The surface this binder covers, on an MmcQ/YjbR family DNA-binding protein from Acidobacteriota, is a patch of strands and loops with exposed hydrophobic side chains and charged edges, plus part of a basic C-terminal tail.

Target sequence: MDLDAIRAFCLSFPRATENLRWGEELCFKVGGKLFAVVGLGSVPQRITFKCSPETFAELTEREGIAPAAYAGRYKWATLEDLDVLSDAKLREAISNSYRMVAAKAKPANRRAKSRKQRPRTAKWTPVI

The starting design is a 63-residue, three-helix minibinder: QSFIMDLEEIMDEIFDLFEESDDDEDFYVILSIVYRRYLKKGDKEALEKVMKKVMKAIEEKEQ

Modelled complex:
């Protein structure tokens, strides 16, 4: 699948949203939770999504698919190229990621809530 | 040094994503993406030092 097809497919899901970070990371969310991320800054482009335990074990044995570092315990996998899977298998994988994440997401009647706020003037590396 | 400055800018955005999410899982997914991206670009040792600072800051915030 090309990038435009992946974006259209991800955004076809109920309540799915898209956010571009650092000009290069295209984040897809449902209920405030990630279900897919496309890395635009690499050649070839990459996609990362959540798997069932069974699918995770199967996919990460394939060349070009690896556990997402720091997130492998949550069964997230990264494809090193958008074409590592057939269109049909990639659509199925994204759909399953969406469903698992949506099942954990907050109910649709819940709006963006107050989140824990830290001082915006603080930097993440206040080393002095 | 350019590598460290670029990463610091991205880390500010990562902490913004963390504040937008109620779930540690999302933070670790984004951390994975940043780690992998910078692993290919720069000094692995410098990247690991930054990641240690990030993990320490998370632990301190949760106290």
């Amino acid at each position: 699948m090309d990038l435009d097809a992946i974006r259209a497919f991800c955004l076809s899901f109920p309540r799915a949203t898209e956010n571009l970070r650092w000009g290069e990371e295209l984040c897809f969310k449902v209920g405030g939770k990630l279900f897919a991320v496309v890395g635009l800054g690499s050649v070839p482009q990459r996609i990362t999504f959540k798997c069932s335990p069974e699918t995770f074990a199967e996919l990460t044995e394939r060349e070009g698919i690896a556990p997402a570092a720091y997130a492998g315990r949550y069964k997230w996998a990264t494809l090193e190229d958008l074409d590592v899977l057939s269109d049909a298998k990639l659509r199925e994988a994204i759909s399953n990621s969406y469903r698992m994440v949506a099942a954990k997401a907050k109910p649709a009647n819940r709006r963006a809530k107050s989140r824990k706020q830290r001082p915006r003037t603080a930097k993440w590396t206040p080393v002095i | 040094q350019s590598f460290i400055m670029d990463l610091e800018e991205i880390m500010d955005e990562i902490f913004d994503l963390f504040e937008e999410s109620d779930d540690d899982e999302d933070f670790y997914v984004i951390l994975s993406i940043v780690y992998r991206r910078y692993l290919k670009k720069g000094d692995k040792e410098a990247l690991e030092k930054v990641m240690k600072k990030v993990m320490k800051a998370i632990e301190e915030k949760e106290q």

Its helix 2 lies across the patch, while helices 1 and 3 reach the target's loops and tail. All structures and binding changes here are computed predictions, not observations. Each round mutates the best design so far and is compared with it.

Round 1: F15I with E25M in the binder is expected to lower affinity sharply. Binder F15 originally rests on target W124, while binder E25 forms salt bridges with target K50 and K104 and a hydrogen bond to W76. Methionine cannot pair with those lysines, a plausible cost, but the mutant cannot be placed reliably and neither mutation is isolated.

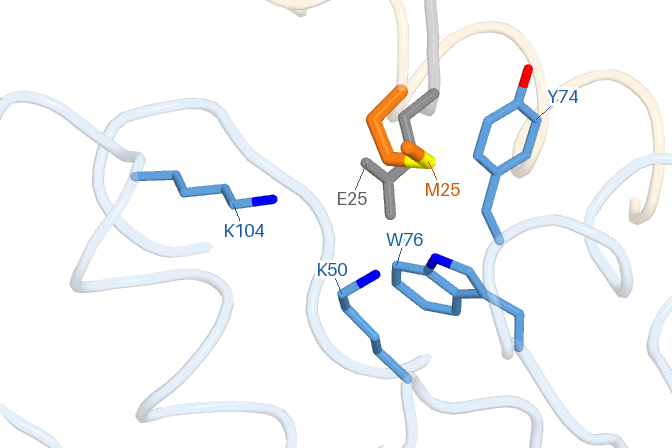
Binder E25M near target K50, Y74, W76 and K104, with the old side chain gray, the new one orange and target residues blue. Here and below, any dashes link polar atoms that lie close in one sampled model; the description keeps to bonds found in a majority of the models.

Round 2 brings D23E and Y28Q, and the predicted verdict is a decline. Binder D23 had paired with target K33, and binder Y28 had lain against target Y70 and Y74. Losing that aromatic packing may matter, though there is no dependable model of the new complex.

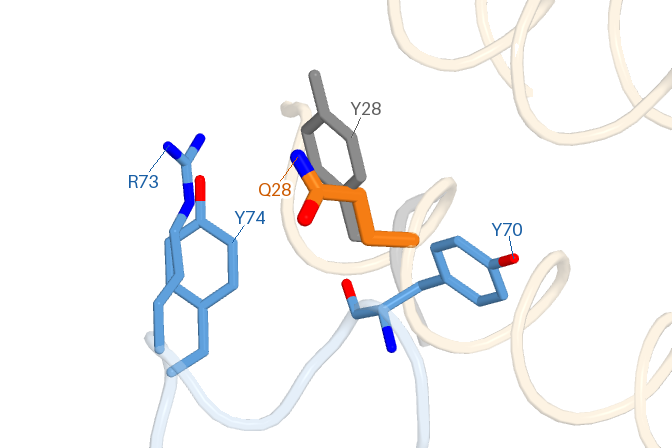
Binder Y28Q beside target Y70, R73 and Y74.

In round 3, the Y35W and K40R variant's predicted affinity sinks below the starting design's. Tryptophan covers the same target residues as tyrosine, A69 and Y70. Binder position 40 leaves the like-charged target R46 for a salt bridge to E24 and a hydrogen bond to the G41 backbone. That looks attractive locally, but the binder shifts and its I14 loses target W22.

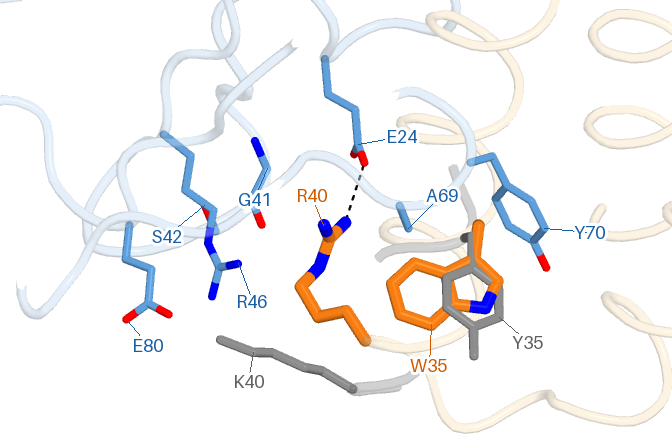
Binder K40R and Y35W among target E24, G41, R46, A69 and Y70.

With I30Y in round 4, modelled binding improves. Isoleucine touched target W22 and L34; tyrosine keeps both, reaches R21 and hydrogen-bonds to K29. A ring with a polar tip seems to suit this hydrophobic spot bordered by lysine. The binder shifts, trading some helix 1 contacts with target W22 for helix 2 contacts. I30Y is carried forward.

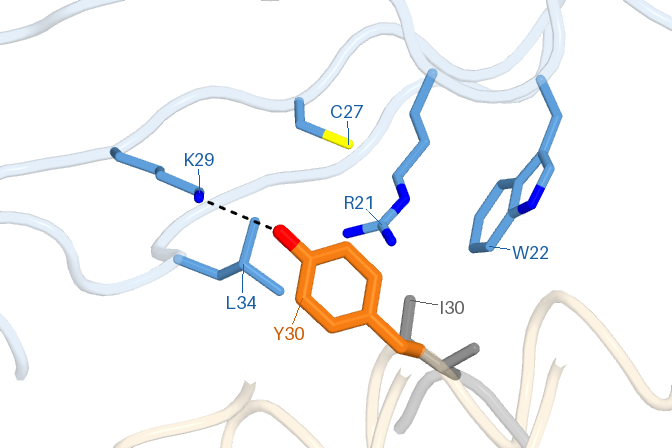
Binder I30Y with target R21, W22, K29 and L34.

Round 5's F18K is predicted to be neutral for binding. The phenylalanine only grazed target K116, and lysine finds no lasting partner, so little appears to be at stake. It is not kept.

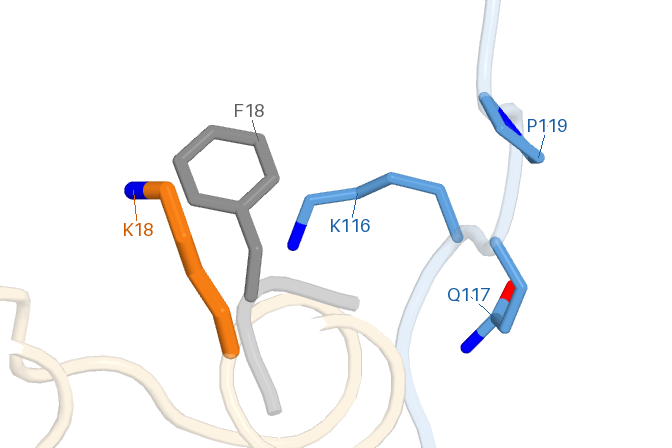
Binder F18K near target K116, Q117 and P119.

In round 6, F18Y with S32N is expected to raise affinity. Binder Y18 now leans on target R115, and binder N32 preserves serine's hydrogen bond to the target A69 backbone. Elsewhere, binder Y28 gains a hydrogen bond to target R73, and binder K40 a salt bridge to target E24. The credit cannot be divided, and both mutations stay.

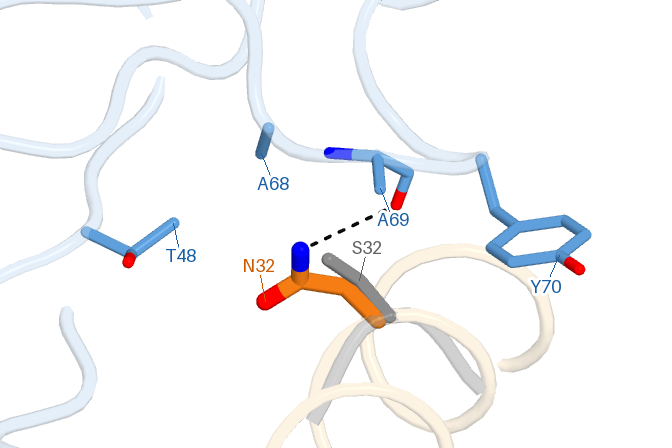
Binder S32N beside target T48, A68, A69 and Y70.

For K53R in round 7, the prediction is no real departure from the best design so far. Lysine just brushed target W124 and V127, and arginine makes no stable contact, consistent with a peripheral position. The binder keeps K53.

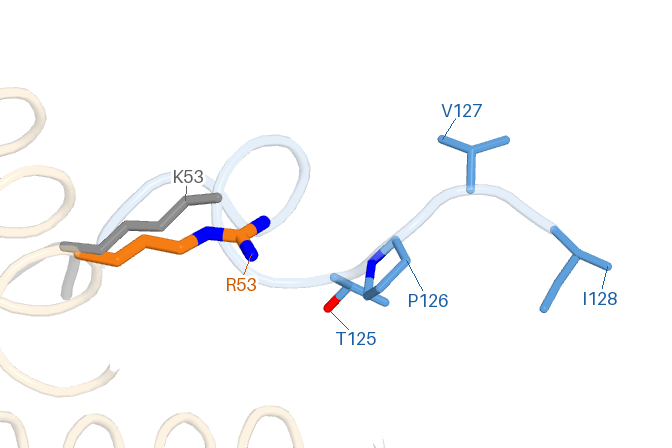
Binder K53R near target T125, P126, V127 and I128.

In round 8, the I33P and R36M variant's computed affinity falls far below the best design so far. Binder I33 sat against target W22, E25 and V37, and proline no longer reaches V37. Binder M36 settles against target R46, which arginine hardly met. Proline may also strain helix 2, since it lacks the backbone NH a helix uses for hydrogen bonding.

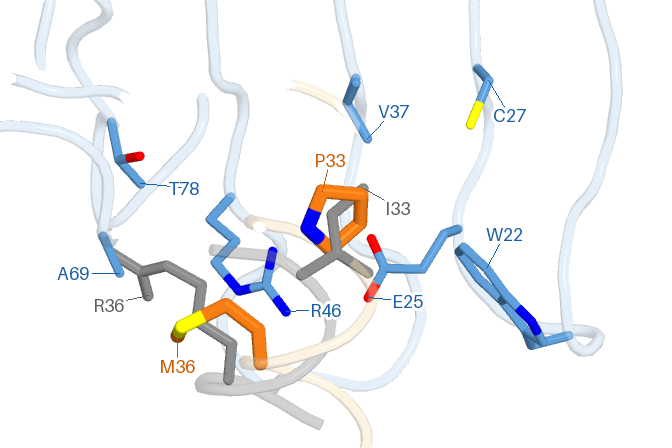
Binder I33P and R36M with target W22, E25, V37 and R46.

As for E25Q with R37H in round 9, predicted binding suffers badly. Binder Q25 still hydrogen-bonds to target K50 and W76, but the salt bridges to K50 and K104 are gone. Binder H37 touches target E24 without arginine's salt bridge. Both sites keep contact and lose charge pairing, which suggests that charge matters at one or both.

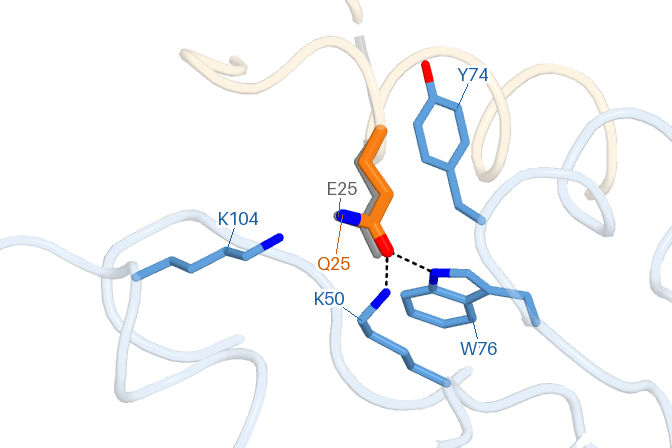
Binder E25Q among target K50, Y74, W76 and K104.

Round 10's Y35F is predicted to be detrimental to binding. Either ring lies on target A69 and Y70, so local contacts do not explain the hydroxyl's value. Farther away, binder Y18, D24 and E62 all lose hold of target R115.

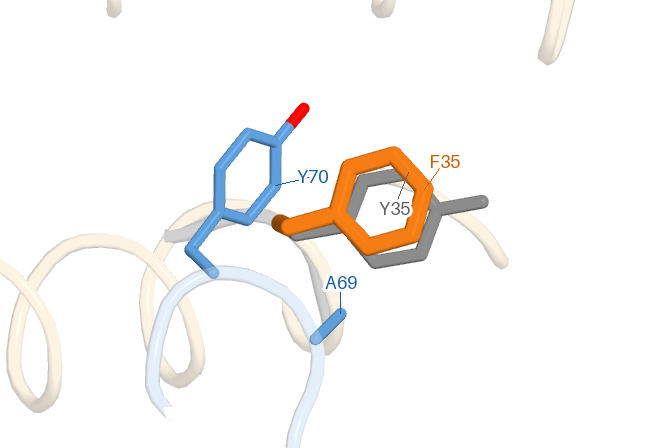
Binder Y35F against target A69 and Y70.

In round 11, E20I with Y28W is expected to lower affinity greatly. Binder E20 gives up a salt bridge to target R21. At binder position 28, tryptophan retains target Y70, R73 and Y74 and adds A71, but drops the hydrogen bond to R73. The extra packing apparently cannot make up for the lost polar interactions.

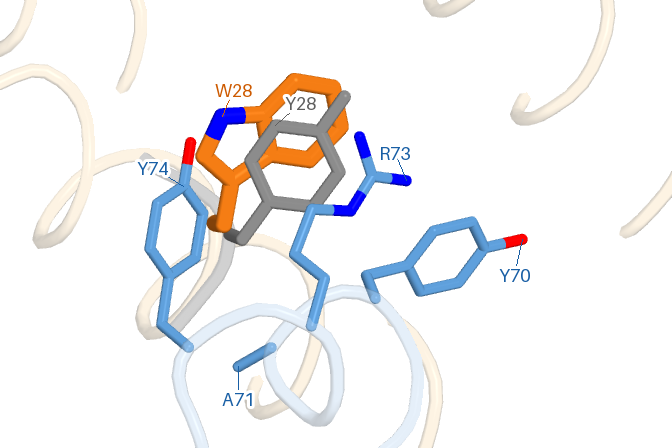
Binder Y28W with target Y70, A71, R73 and Y74.

Round 12 tries Y28F alone, and the computed result is a decline. The ring still meets target Y70, R73 and Y74, but cannot hydrogen-bond to R73. Because only the hydroxyl is removed, this is cleaner evidence for that bond, although contacts with the target's tail also rearrange.

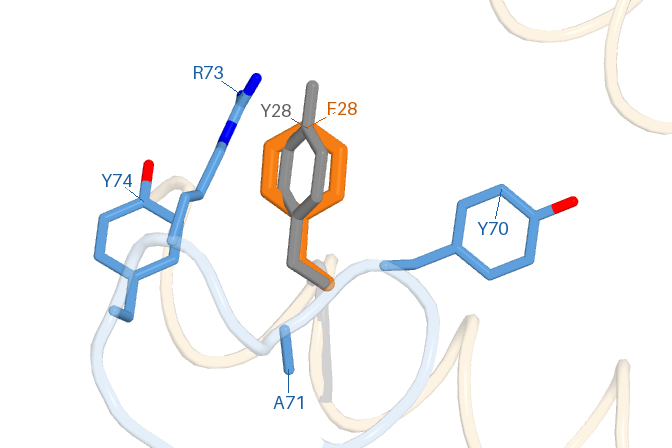
Binder Y28F beside target Y70, A71, R73 and Y74.

In round 13, the R37Q variant's predicted affinity drops below the best design so far. Arginine lay along target W22 and E25 and formed a salt bridge with E24. Glutamine hydrogen-bonds to both target glutamates, and the binder moves. Neutral hydrogen bonds seem a poor substitute for a positive charge at this acidic edge.

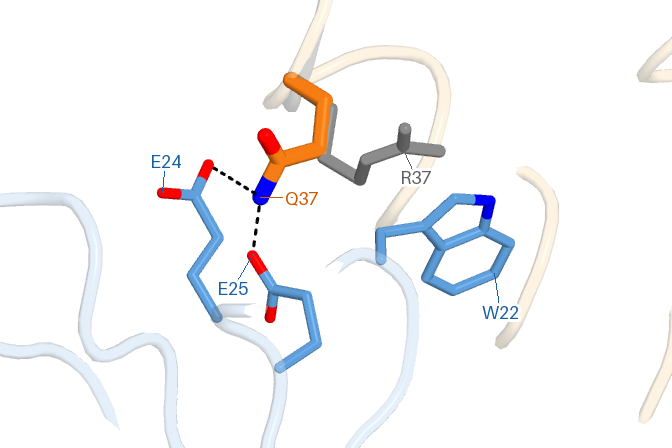
Binder R37Q near target W22, E24 and E25.

With R37S and K40L in round 14, modelled binding suffers heavily. Both original side chains paired with target E24, and the lysine also hydrogen-bonded to the target G41 backbone. Serine merely touches target E25, and leucine target G41 and S42. Leaving target E24 without either partner could explain the size of the drop.

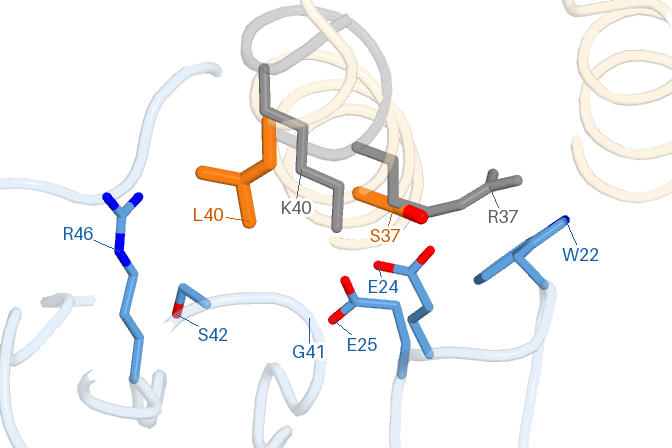
Binder R37S and K40L with target W22, E24, E25, G41 and S42.

Round 15's F27Y with Y28F is predicted to be strongly detrimental. Binder F28 again lacks the hydrogen bond to target R73, while neither ring at binder position 27 holds a target contact. The loss exceeds that of Y28F alone, hinting at a cost from F27Y that its contacts do not explain.

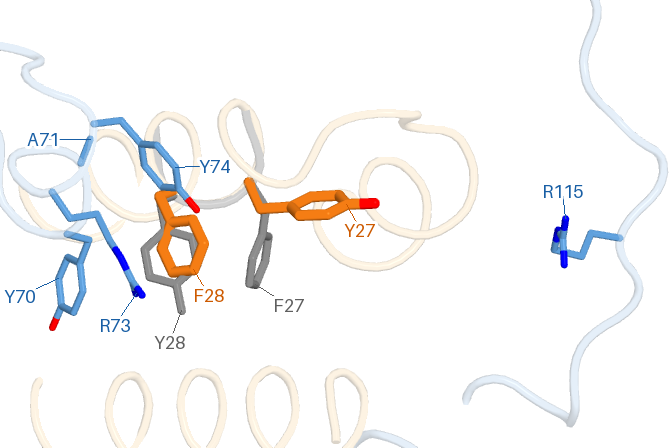
Binder Y28F and F27Y with target Y70, A71, R73, Y74 and R115.

In round 16, F15D with V29W is expected to lower affinity steeply. Aspartate gains a salt bridge to target R120 but loses phenylalanine's packing on R118 and P119. Valine fitted against target L34 and W76; tryptophan also reaches V37, T48 and A71, while binder E25 loses packing on target K50. Crowding is one possible cause, and the missing phenyl ring another.

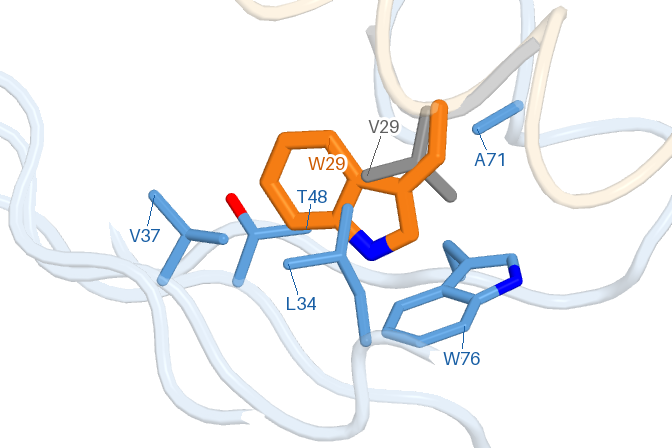
Binder V29W among target L34, V37, T48, A71 and W76.

For D22T in round 17, the forecast is essentially no change. This binder loop residue exchanges a salt bridge with target K106 for glancing contact with G32, K33 and R115, so that bridge appears dispensable. The mutation is not adopted.

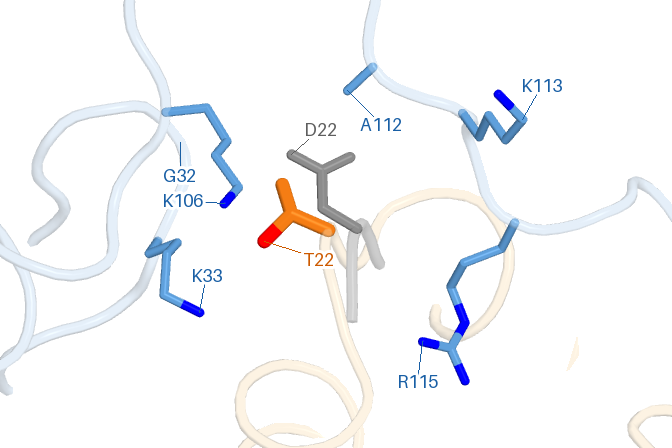
Binder D22T near target G32, K33, K106 and R115.

In round 18, the R36M and E62D variant's predicted affinity stays level with the best design so far. Methionine again makes fuller contact with target R46, while the shorter aspartate loses a salt bridge to target R115. Neither is kept, but the tolerance of R36M here points to proline as the likelier problem in round 8.

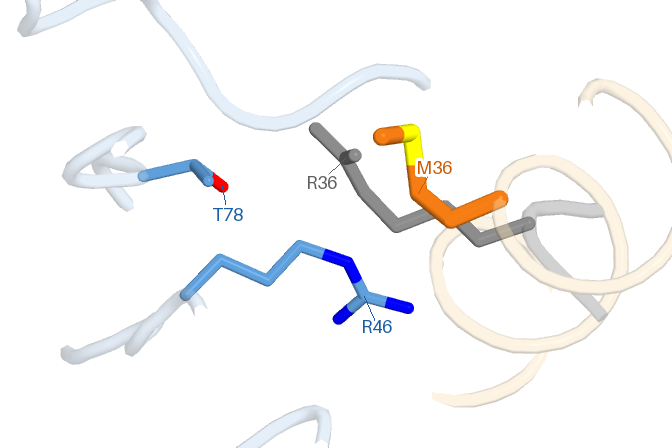
Binder R36M beside target R46 and T78.

With S21A and E59I in round 19, computed binding improves. In the binder's loop, serine skimmed target R115 and alanine skims K113 and R115. Position 59 in binder helix 3 has no persistent target contact either way. Any benefit may be indirect: binder Y18 gains a hydrogen bond to target R115, and binder E62 a salt bridge to target R118. Both mutations are kept.

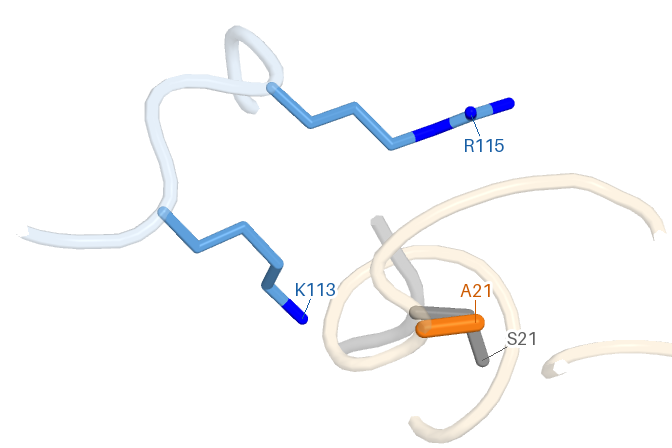
Binder S21A near target K113 and R115.

The overall best design carries F18Y, S21A, I30Y, S32N and E59I. It is predicted to bind far better than the start, with a confidently modelled interface.

Final sequence: QSFIMDLEEIMDEIFDLYEEADDDEDFYVYLNIVYRRYLKKGDKEALEKVMKKVMKAIIEKEQ

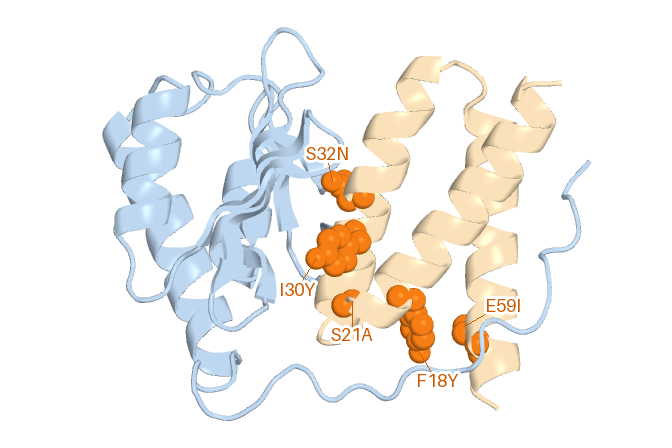
The final complex, with the target pale blue, the binder pale orange and side chains that differ from the start as orange spheres.

So what does this target want? The predictions favor an unbroken helix 2 with a hydrophobic middle: compact binder V29 against target L34 and W76, and binder I33 against target W22 and V37. Around that middle they favor tyrosines. Binder Y28 and Y30 combine ring packing with hydrogen bonds to target R73 and K29 respectively, and binder Y35, on target A69 and Y70, outperforms phenylalanine for less obvious reasons.

At the ends of that helix they favor complementary charge, with glutamate at binder position 25 for target K50 and K104, and positive side chains at binder 37 and 40 for target E24. Helix 1 adds hydrophobic contact with target W124 through binder M11 and F15. Binder Y18 with N32, and A21 with I59, are supported only as pairs, while binder positions 22, 36, 53 and 62 tolerate at least one substitution.

The predictions argue most directly against removing the hydroxyl at binder 28 or 35, or the charge at 37. With less certainty, because the mutations come paired, they also disfavor a neutral residue at binder 25, tryptophan at 28 or 29, and proline at 33.